# Substitutions in a minibinder against an archaeal DUF2250 protein

The target is a DUF2250 domain-containing protein from Archaea.

Target sequence: MILKDVERRILFRIIRHGRICESGRHISLEDLLKGMRSHQIGEYKDAVEDLCQKGYLGKMKKQDRMDYCIYKDMMEEVIPILQEDEKYARFFAVKIL

Starting binder sequence: QTLEALKKVIEAQKAIIAEAREIVKNKKNPEEGLALYDEHRGLGEDVSDSIKDPELKKAFLKEQAKLNREMRALGNQIEKLQQ

The predicted pose of the binder on its target:
């Protein structure tokens, strides 16, 4: 599995928020993209929709908006990739002390 | 679960994916796509729970994730044909 930087960021944010399709938890596009620079929003929005089309993410219509989730099997495949990425690795470490 | 039993599950799921790909390619009989999706999911359900060898279980789950993603993508394409 090869993930672009944009895809890794989106997947990390969904996983961090615990939005797993099988558990019925979703996140709005607005919350998913919160804090991203305005010139990047279009690229990230397109990447979210592409990940849905390819079967990584699910979506659910709520109150005339689309909310998103990650499938458990995709989360389990993605976590090791993020653990090897220096930008994300510290968020998956188990604290011993 | 034996290695042969796990291979049979994977082979059956791949056959379903091939059938779903023909629906998308030919744009015919998309109504059958829901049955194919359900059949694919059912074949893999709870199979990994019976795998005792941790390396075999990990390899099986990795292949299941790949096949499940492909089937979900095909299901999305088939749904578009029904619109």
């Amino acid at each position: 599995m090869i993930l672009k930087d944009v895809e890794r960021r989106i997947l990390f944010r969904i996983i961090r928020h615990g939005r797993i399709c099988e558990s019925g938890r979703h996140i709005s596009l607005e919350d998913l993209l919160k804090g991203m620079r305005s010139h990047q929003i279009g690229e990230y929005k397109d990447a979210v929709e592409d990940l849905c089309q390819k079967g990584y993410l699910g979506k659910m219509k709520k109150q005339d908006r689309m909310d998103y989730c990650i499938y458990k099997d995709m989360m389990e495949e993605v976590i090791p990739i993020l653990q090897e990425d220096e930008k994300y690795a510290r968020f998956f470490a188990v604290k011993i002390l | 679960q034996t290695l042969e039993a796990l291979k049979k599950v994977i082979e059956a799921q791949k056959a379903i994916i091939a059938e779903a790909r023909e629906i998308v390619k030919n744009k015919k009989n998309p109504e059958e796509g829901l049955a194919l999706y359900d059949e694919h999911r059912g074949l893999g359900e709870d199979v990994s729970d019976s795998i005792k060898d941790p390396e075999l279980k990990k390899a099986f789950l990795k292949e299941q994730a790949k096949l499940n993603r492909e089937m979900r993508a095909l299901g999305n394409q088939i749904e578009k044909l029904q619109q």

All structures and binding changes described here are computed predictions, not measurements.

## 1. A65M/N76K/K80E

A65M/N76K/K80E greatly reduces predicted binding, so the starting design remains the parent, the best design so far. In its helix 3, A65 rests against target D73 and E77, N76 hydrogen-bonds to the backbone of target C52, and K80 grazes target Q53. The mutant cannot be placed reliably on the target. Methionine may crowd a spot suited to alanine, but either of the other substitutions could also be responsible.

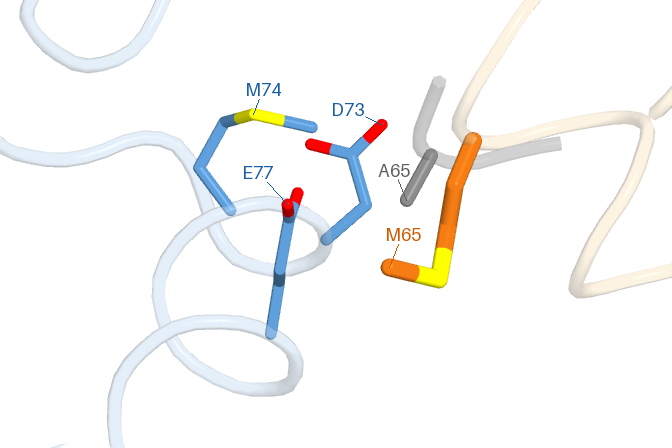
A65M near target D73, M74 and E77, with the old side chain in gray, the new one in orange and target residues in blue. Here and below, any dashes link polar atoms that lie close in one sampled model; the discussion ignores those that don't recur across predictions.

## 2. L34A/K52T/N76V

With L34A/K52T/N76V, predicted binding is essentially unchanged, and the parent is kept. Binder positions 34, in helix 2, and 52, in a loop, make no lasting target contact before or after. Valine cannot form the side-chain hydrogen bond that N76 makes to target C52, and lies against target Q53 instead. Binder K62 also gains a salt bridge with target E77. These new contacts may offset the lost one.

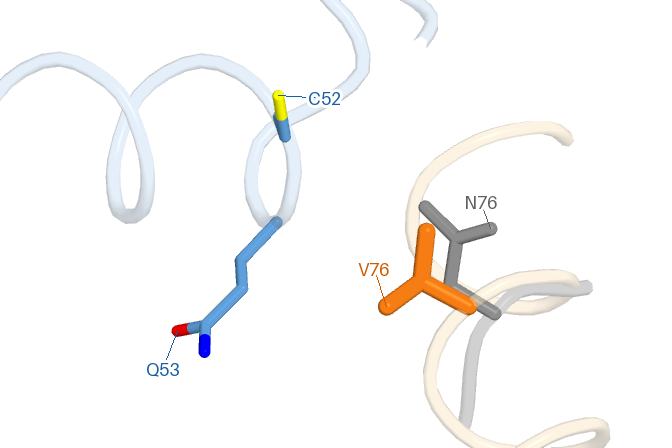
N76V beside target C52 and Q53.

## 3. A20L/N76M/K80A

Predicted affinity falls sharply with A20L/N76M/K80A. In the parent, A20 sits in helix 1 without engaging the target, while N76 bonds to the backbone of target C52 and K80 brushes target Q53. No dependable bound arrangement emerges for the mutant. Since valine is tolerated at position 76 in mutant 2, losing the asparagine's hydrogen bond is probably not the whole explanation.

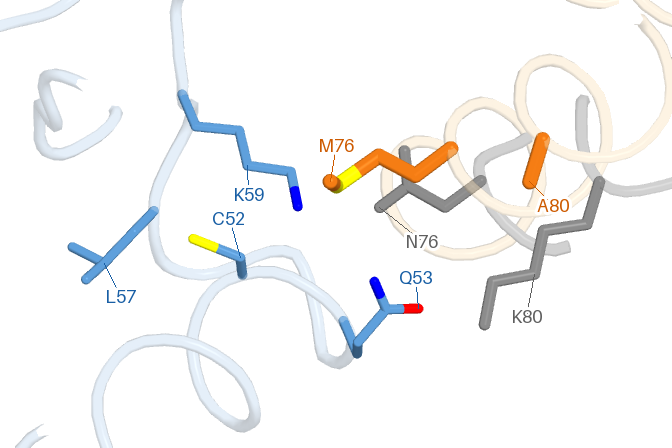
N76M and K80A with target C52, Q53, L57 and K59.

## 4. A5G/K7E/Y37K

A5G/K7E/Y37K improves predicted binding, and this mutant becomes the parent. Binder positions 5 and 7 lie in helix 1 and position 37 in helix 2, and none touches the target consistently in either version. At the interface, binder R69 gains a hydrogen bond to the backbone of target K54. An indirect effect on how helix 3 sits is possible, though it cannot be assigned to any one substitution.

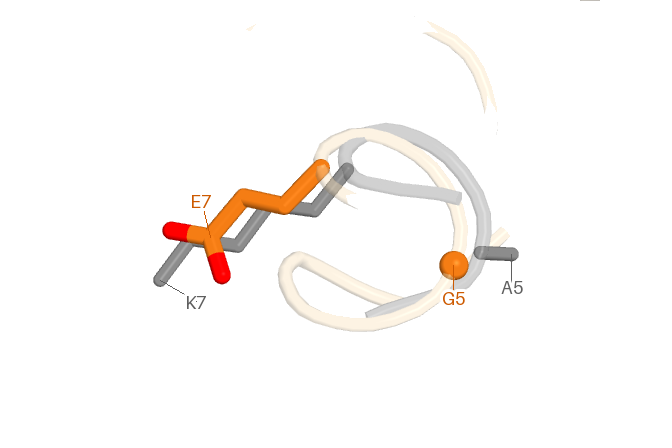
A5G and K7E, with no target residue close enough to draw.

## 5. R69K/A73I/K80F

R69K/A73I/K80F is predicted to destabilize the complex severely. The parent's R69 bonds to the backbone of target K54 and lies across target G55, Y56 and M74. Its A73 meets target K54, and its K80 now hydrogen-bonds to target Q53. The mutant has no well-defined binding mode. Lysine keeps the charge of arginine but lacks its flat, hydrogen-bonding guanidinium group, which may matter here, as may the added bulk of isoleucine.

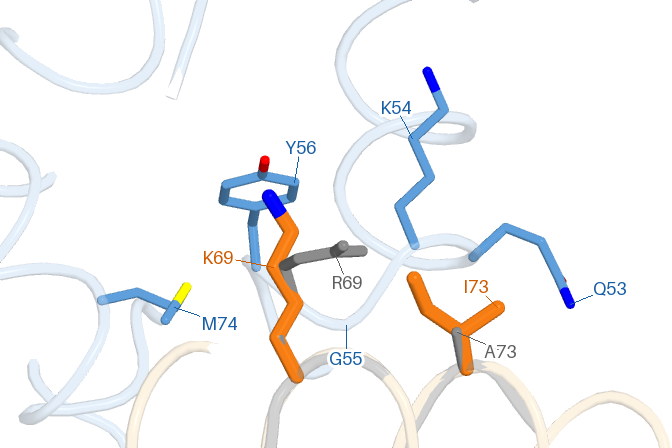
R69K and A73I laid onto the parent's pose, with target Q53, K54, G55, Y56 and M74.

## 6. A65Y/N76H

A65Y/N76H is computed to be unfavorable and is not carried forward. Binder Y65 keeps alanine's contacts with target D73 and E77 and also reaches M74. Binder H76 leans on target Q53, giving up the bond to C52.

The binder's arginines change too. R69 gains a salt bridge with target E77 but loses its bond to the K54 backbone and its contact with G55. R72 now only rests against target G55, without hydrogen-bonding to it. One reading is that the larger side chains shift the helix, and the added contacts do not repay the lost backbone bonds.

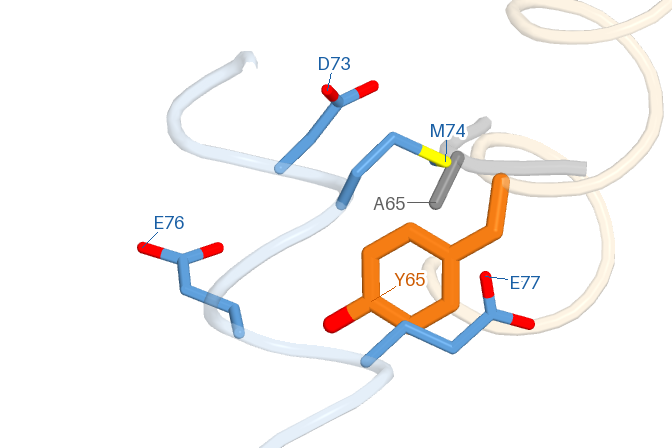
A65Y among target D73, M74, E76 and E77.

## 7. R69N/R72V

R69N/R72V is expected to hurt binding badly. In the parent, R69 spans target K54, G55, Y56 and M74, while R72 bonds to the backbone of target G55, lies against Y71 and forms a salt bridge with D73. Without these arginines, the binder finds no convincing position. Both replacements are short and uncharged, so they probably cannot reach the same partners or complement the target's aspartate.

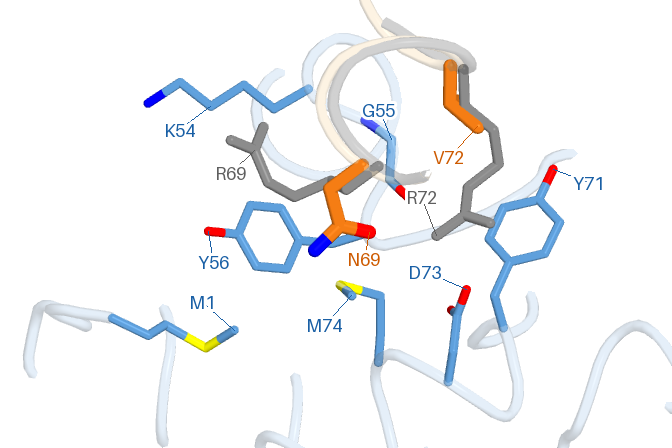
R69N and R72V superimposed on the parent's pose, near target K54, G55, Y56, Y71, D73 and M74.

## 8. N68D/R69G

Predicted binding is much reduced by N68D/R69G. The parent's N68 hydrogen-bonds to target D73, and its neighbor R69 covers the target surface around G55 and Y56. The mutant's placement is too uncertain to assign contacts. Aspartate would put a negative charge beside target D73, while glycine removes the arginine side chain and tends to loosen helices. Either could account for the loss.

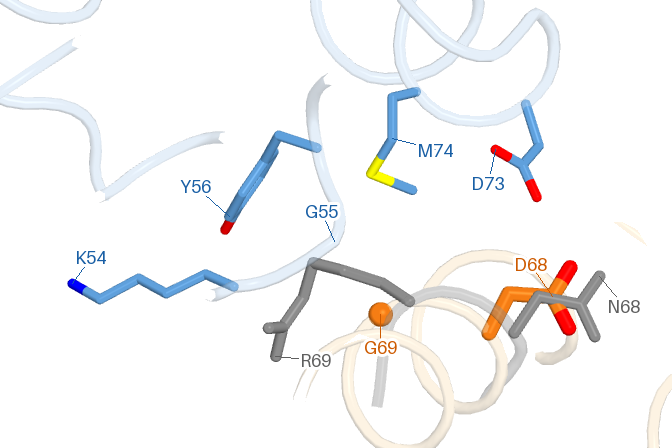
R69G and N68D laid onto the parent's pose, with target K54, G55, Y56, D73 and M74.

## 9. N68R/R69H/K80T

For N68R/R69H/K80T, predicted affinity drops steeply. The original binder residues hydrogen-bond to target D73, the K54 backbone and Q53, respectively, and no reliable complex is obtained once they are replaced. An arginine at binder position 68 could in principle pair with target D73, but it does not rescue this combination. Histidine may be too short to stand in for R69.

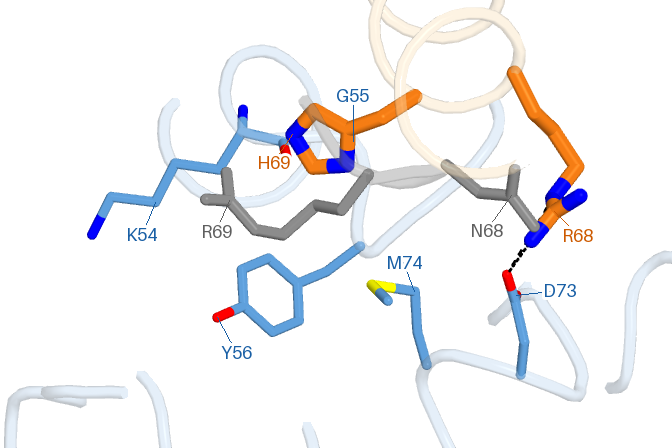
R69H and N68R near target K54, G55, Y56, D73 and M74.

## 10. R72E/A73T/N76Y

R72E/A73T/N76Y is computed to be highly unfavorable. In the parent, this stretch of helix 3 engages target G55, Y71 and D73 through R72, target K54 through A73, and target C52 through N76. How the mutant would sit is unresolved. Glutamate probably turns the attraction to target D73 into repulsion, although the branched threonine and large tyrosine may contribute.

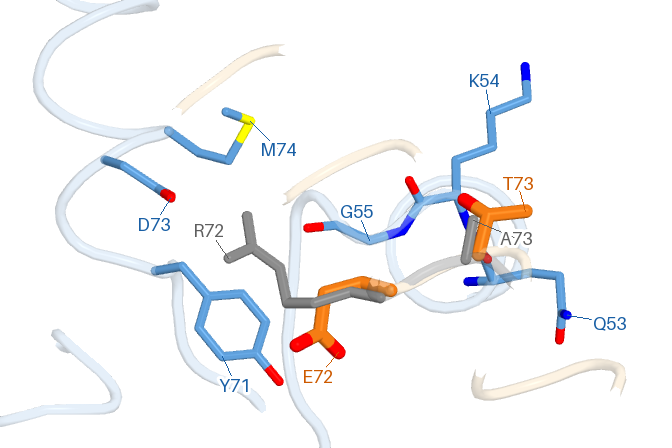
R72E and A73T overlaid on the parent's pose, with target Q53, K54, G55, Y71 and D73.

## 11. R72H/A73M/K80R

A large fall in predicted affinity follows R72H/A73M/K80R. The parent uses these positions for the salt bridge to target D73 and for contacts with target Q53, K54, G55 and Y71, whereas the mutant yields no trustworthy interface. Histidine is shorter than arginine and mostly neutral, making it a plausible cause, but its effect is not separated from the other substitutions.

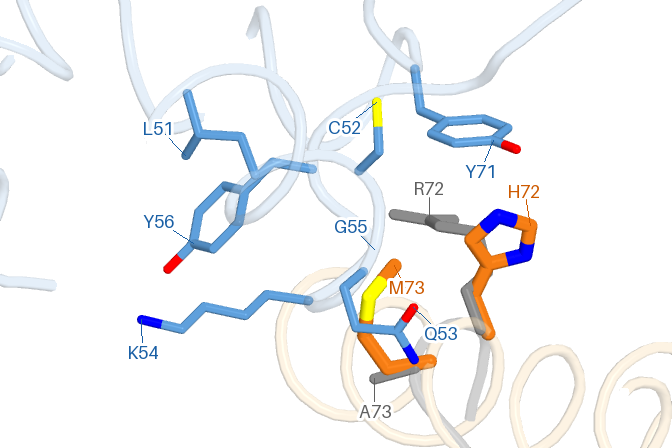
R72H and A73M laid onto the parent's pose, beside target L51 through Y56 and Y71.

## 12. K62L/R72E

K62L/R72E is predicted to destabilize the complex strongly. In this parent, K62 in helix 3 only skims target E77, while R72 is engaged with target G55, Y71 and D73. The mutant does not settle into a clear bound position. Charge reversal at binder position 72 seems the likelier cause, although both substitutions remove positive charge near acidic target residues.

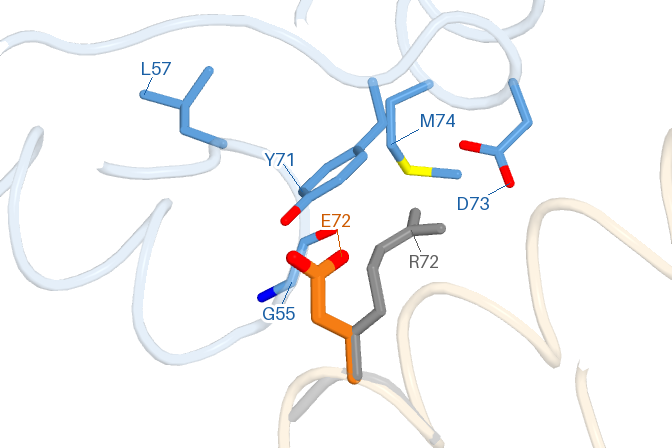
R72E superimposed on the parent's pose, with target G55, L57, Y71, D73 and M74.

## 13. T2S/K25A/E32K

Predicted affinity rises with T2S/K25A/E32K, which is carried forward as the new parent. Binder position 2 is in the N-terminal loop, 25 in helix 1 and 32 in helix 2. Neither the old nor the new side chains make persistent contact with the target, so the contacts do not explain the gain.

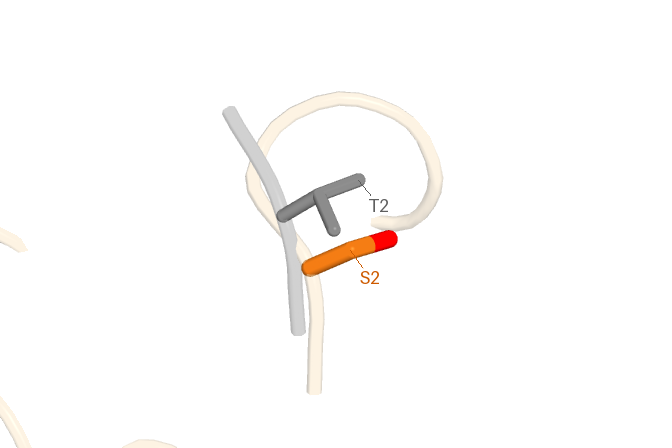
T2S, with no target residue near enough to be shown.

## 14. R72N/A73R/N76D

R72N/A73R/N76D reduces predicted binding by a wide margin. It replaces the binder arginine that pairs with target D73, the alanine against target K54 and the asparagine bonded to target C52, leaving no credible bound arrangement. Besides the loss of R72, the new arginine may be repelled by target K54, and aspartate cannot donate a hydrogen bond as asparagine can.

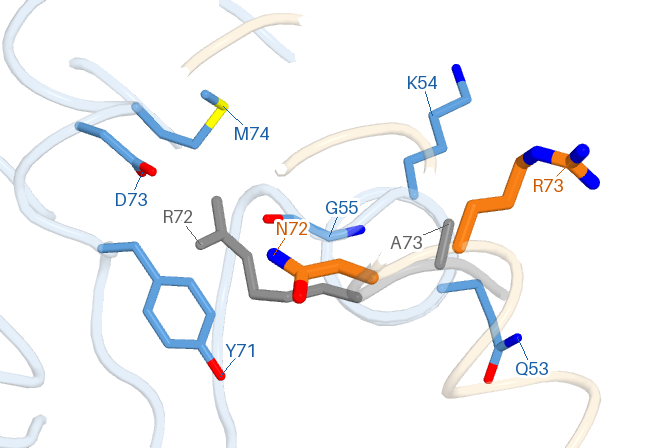
R72N and A73R overlaid on the parent's pose, near target Q53, K54, G55, Y71 and D73.

## 15. A73E/K80Y

A73E/K80Y is expected to help binding, and the mutant takes over as parent. Binder E73 sits against target K54, as the alanine does before it. Binder K80 has only a glancing contact with target Q53 at this stage, and Y80 makes no consistent one. Glutamate may complement the positive charge of target K54, but no salt bridge is seen, and neither substitution is tested alone.

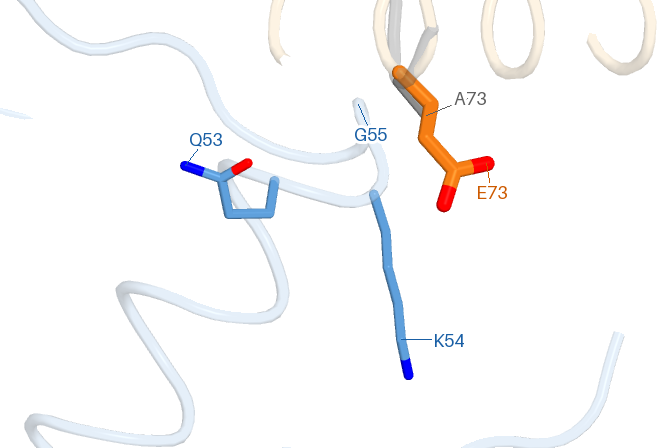
A73E next to target Q53, K54 and G55.

## 16. A65G/E73K

With A65G/E73K, predicted affinity falls far below the parent's. Before the change, binder A65 nestles against target D73 and E77, and binder E73 against target K54. Afterward, the binder's position is uncertain. A lysine facing target K54 could be repelled, which fits the charge argument for mutant 15. Glycine may also weaken the helix while removing alanine's small packing surface.

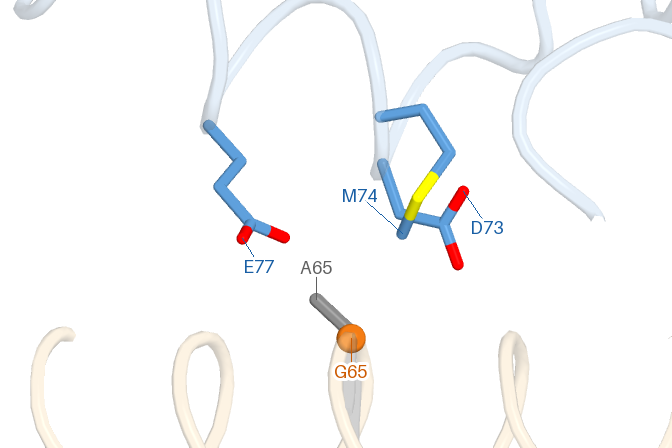
A65G with target D73, M74 and E77.

## 17. K62M/R69E

K62M/R69E is computed to be very unfavorable. In the current parent, K62 forms a salt bridge with target E77, and R69 retains its backbone bond to target K54 and its packing against G55, Y56 and M74. No contacts can be assigned with confidence in the mutant. Methionine cannot form the salt bridge and glutamate cannot donate arginine's hydrogen bond, so both may contribute.

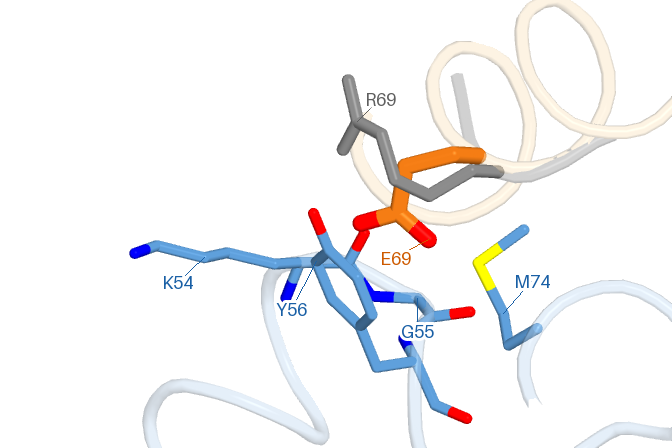
R69E laid onto the parent's pose, beside target K54, G55, Y56 and M74.

## 18. K62Y/A65K/R72E

Predicted binding is heavily reduced with K62Y/A65K/R72E. The parent's K62 and R72 pair with target E77 and D73, respectively, and its A65 fits against both acids. The mutant lacks a dependable docking position. A lysine at binder position 65 might seem suited to these acids, but it does not make up for the other changes and may itself be too large.

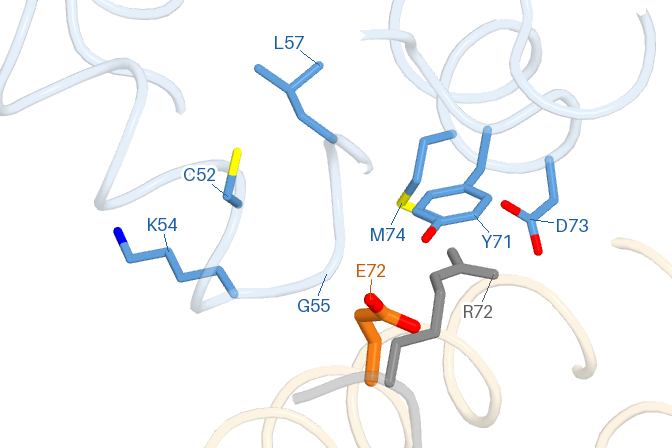
R72E superimposed on the parent's pose, with target residues including G55, Y71, D73 and M74.

## 19. N68L/R69F/R72Q

N68L/R69F/R72Q is expected to hurt binding severely, and the parent stays. Binder N68 and R72 normally engage target D73, while R69 and R72 bond to the target backbone at K54 and G55. The mutant gives no clear interface. Leucine and phenylalanine offer hydrophobic surface without those hydrogen bonds, and glutamine lacks arginine's charge, suggesting that this site depends on specific polar contacts.

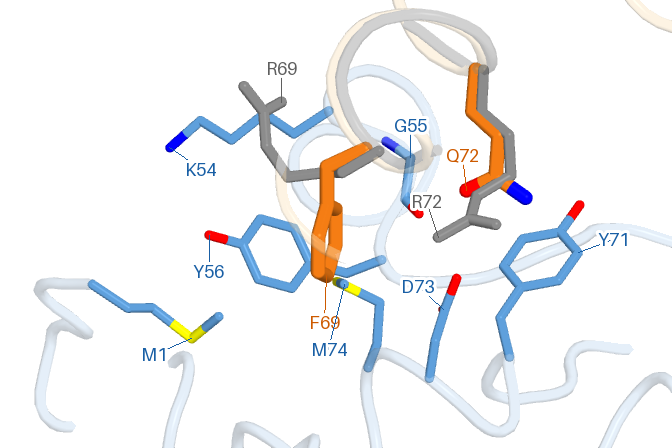
R69F and R72Q overlaid on the parent's pose, near target K54, G55, Y56, Y71, D73 and M74.

## Final design

The best design overall is mutant 15, which carries T2S/A5G/K7E/K25A/E32K/Y37K/A73E/K80Y, accumulated through mutants 4, 13 and 15. Its predicted binding is greatly improved over the start, and its interface is modelled with confidence.

Final binder sequence: QSLEGLEKVIEAQKAIIAEAREIVANKKNPEKGLALKDEHRGLGEDVSDSIKDPELKKAFLKEQAKLNREMRELGNQIEYLQQ

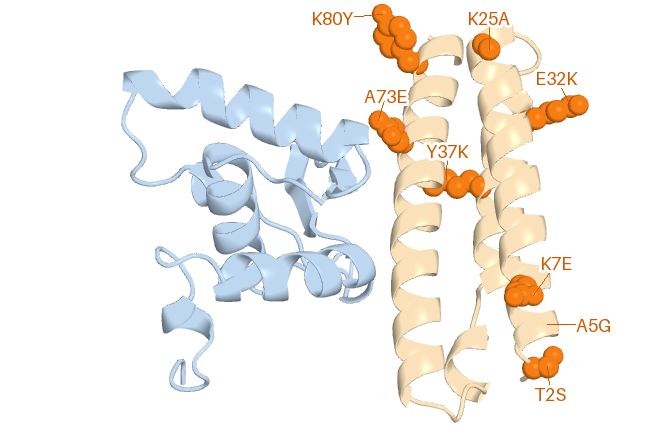
The whole final complex, with the target in pale blue, the binder in pale orange and side chains that differ from the start as orange spheres.

## What this target wants from a binder

The predictions favor an interface on binder helix 3, centered on R69 and R72. R69 bonds to the backbone of target K54 and covers G55, Y56 and M74. R72 bonds to the backbone of target G55, rests on Y71 and pairs with D73. Every mutant lacking either arginine has far weaker predicted binding, although each also carries another substitution.

Around this center, the favored binder has a positive K62 opposite target E77, a small A65 against target D73 and E77, and a neutral, polar N68 bonded to target D73. Binder N76 hydrogen-bonds to the target backbone at C52 and Q53, though valine is tolerated in one combination. At binder position 73, alanine or glutamate suits target K54, with glutamate appearing in the best design alongside Y80.

The predictions argue against replacing either arginine or placing acidic residues near target D73. More tentatively, they disfavor bulky residues or glycine at binder position 65 and positive charge opposite target K54. Positions outside the interface are worth varying, since mutants 4 and 13 improve predicted binding while leaving the residues of the contact helix unchanged.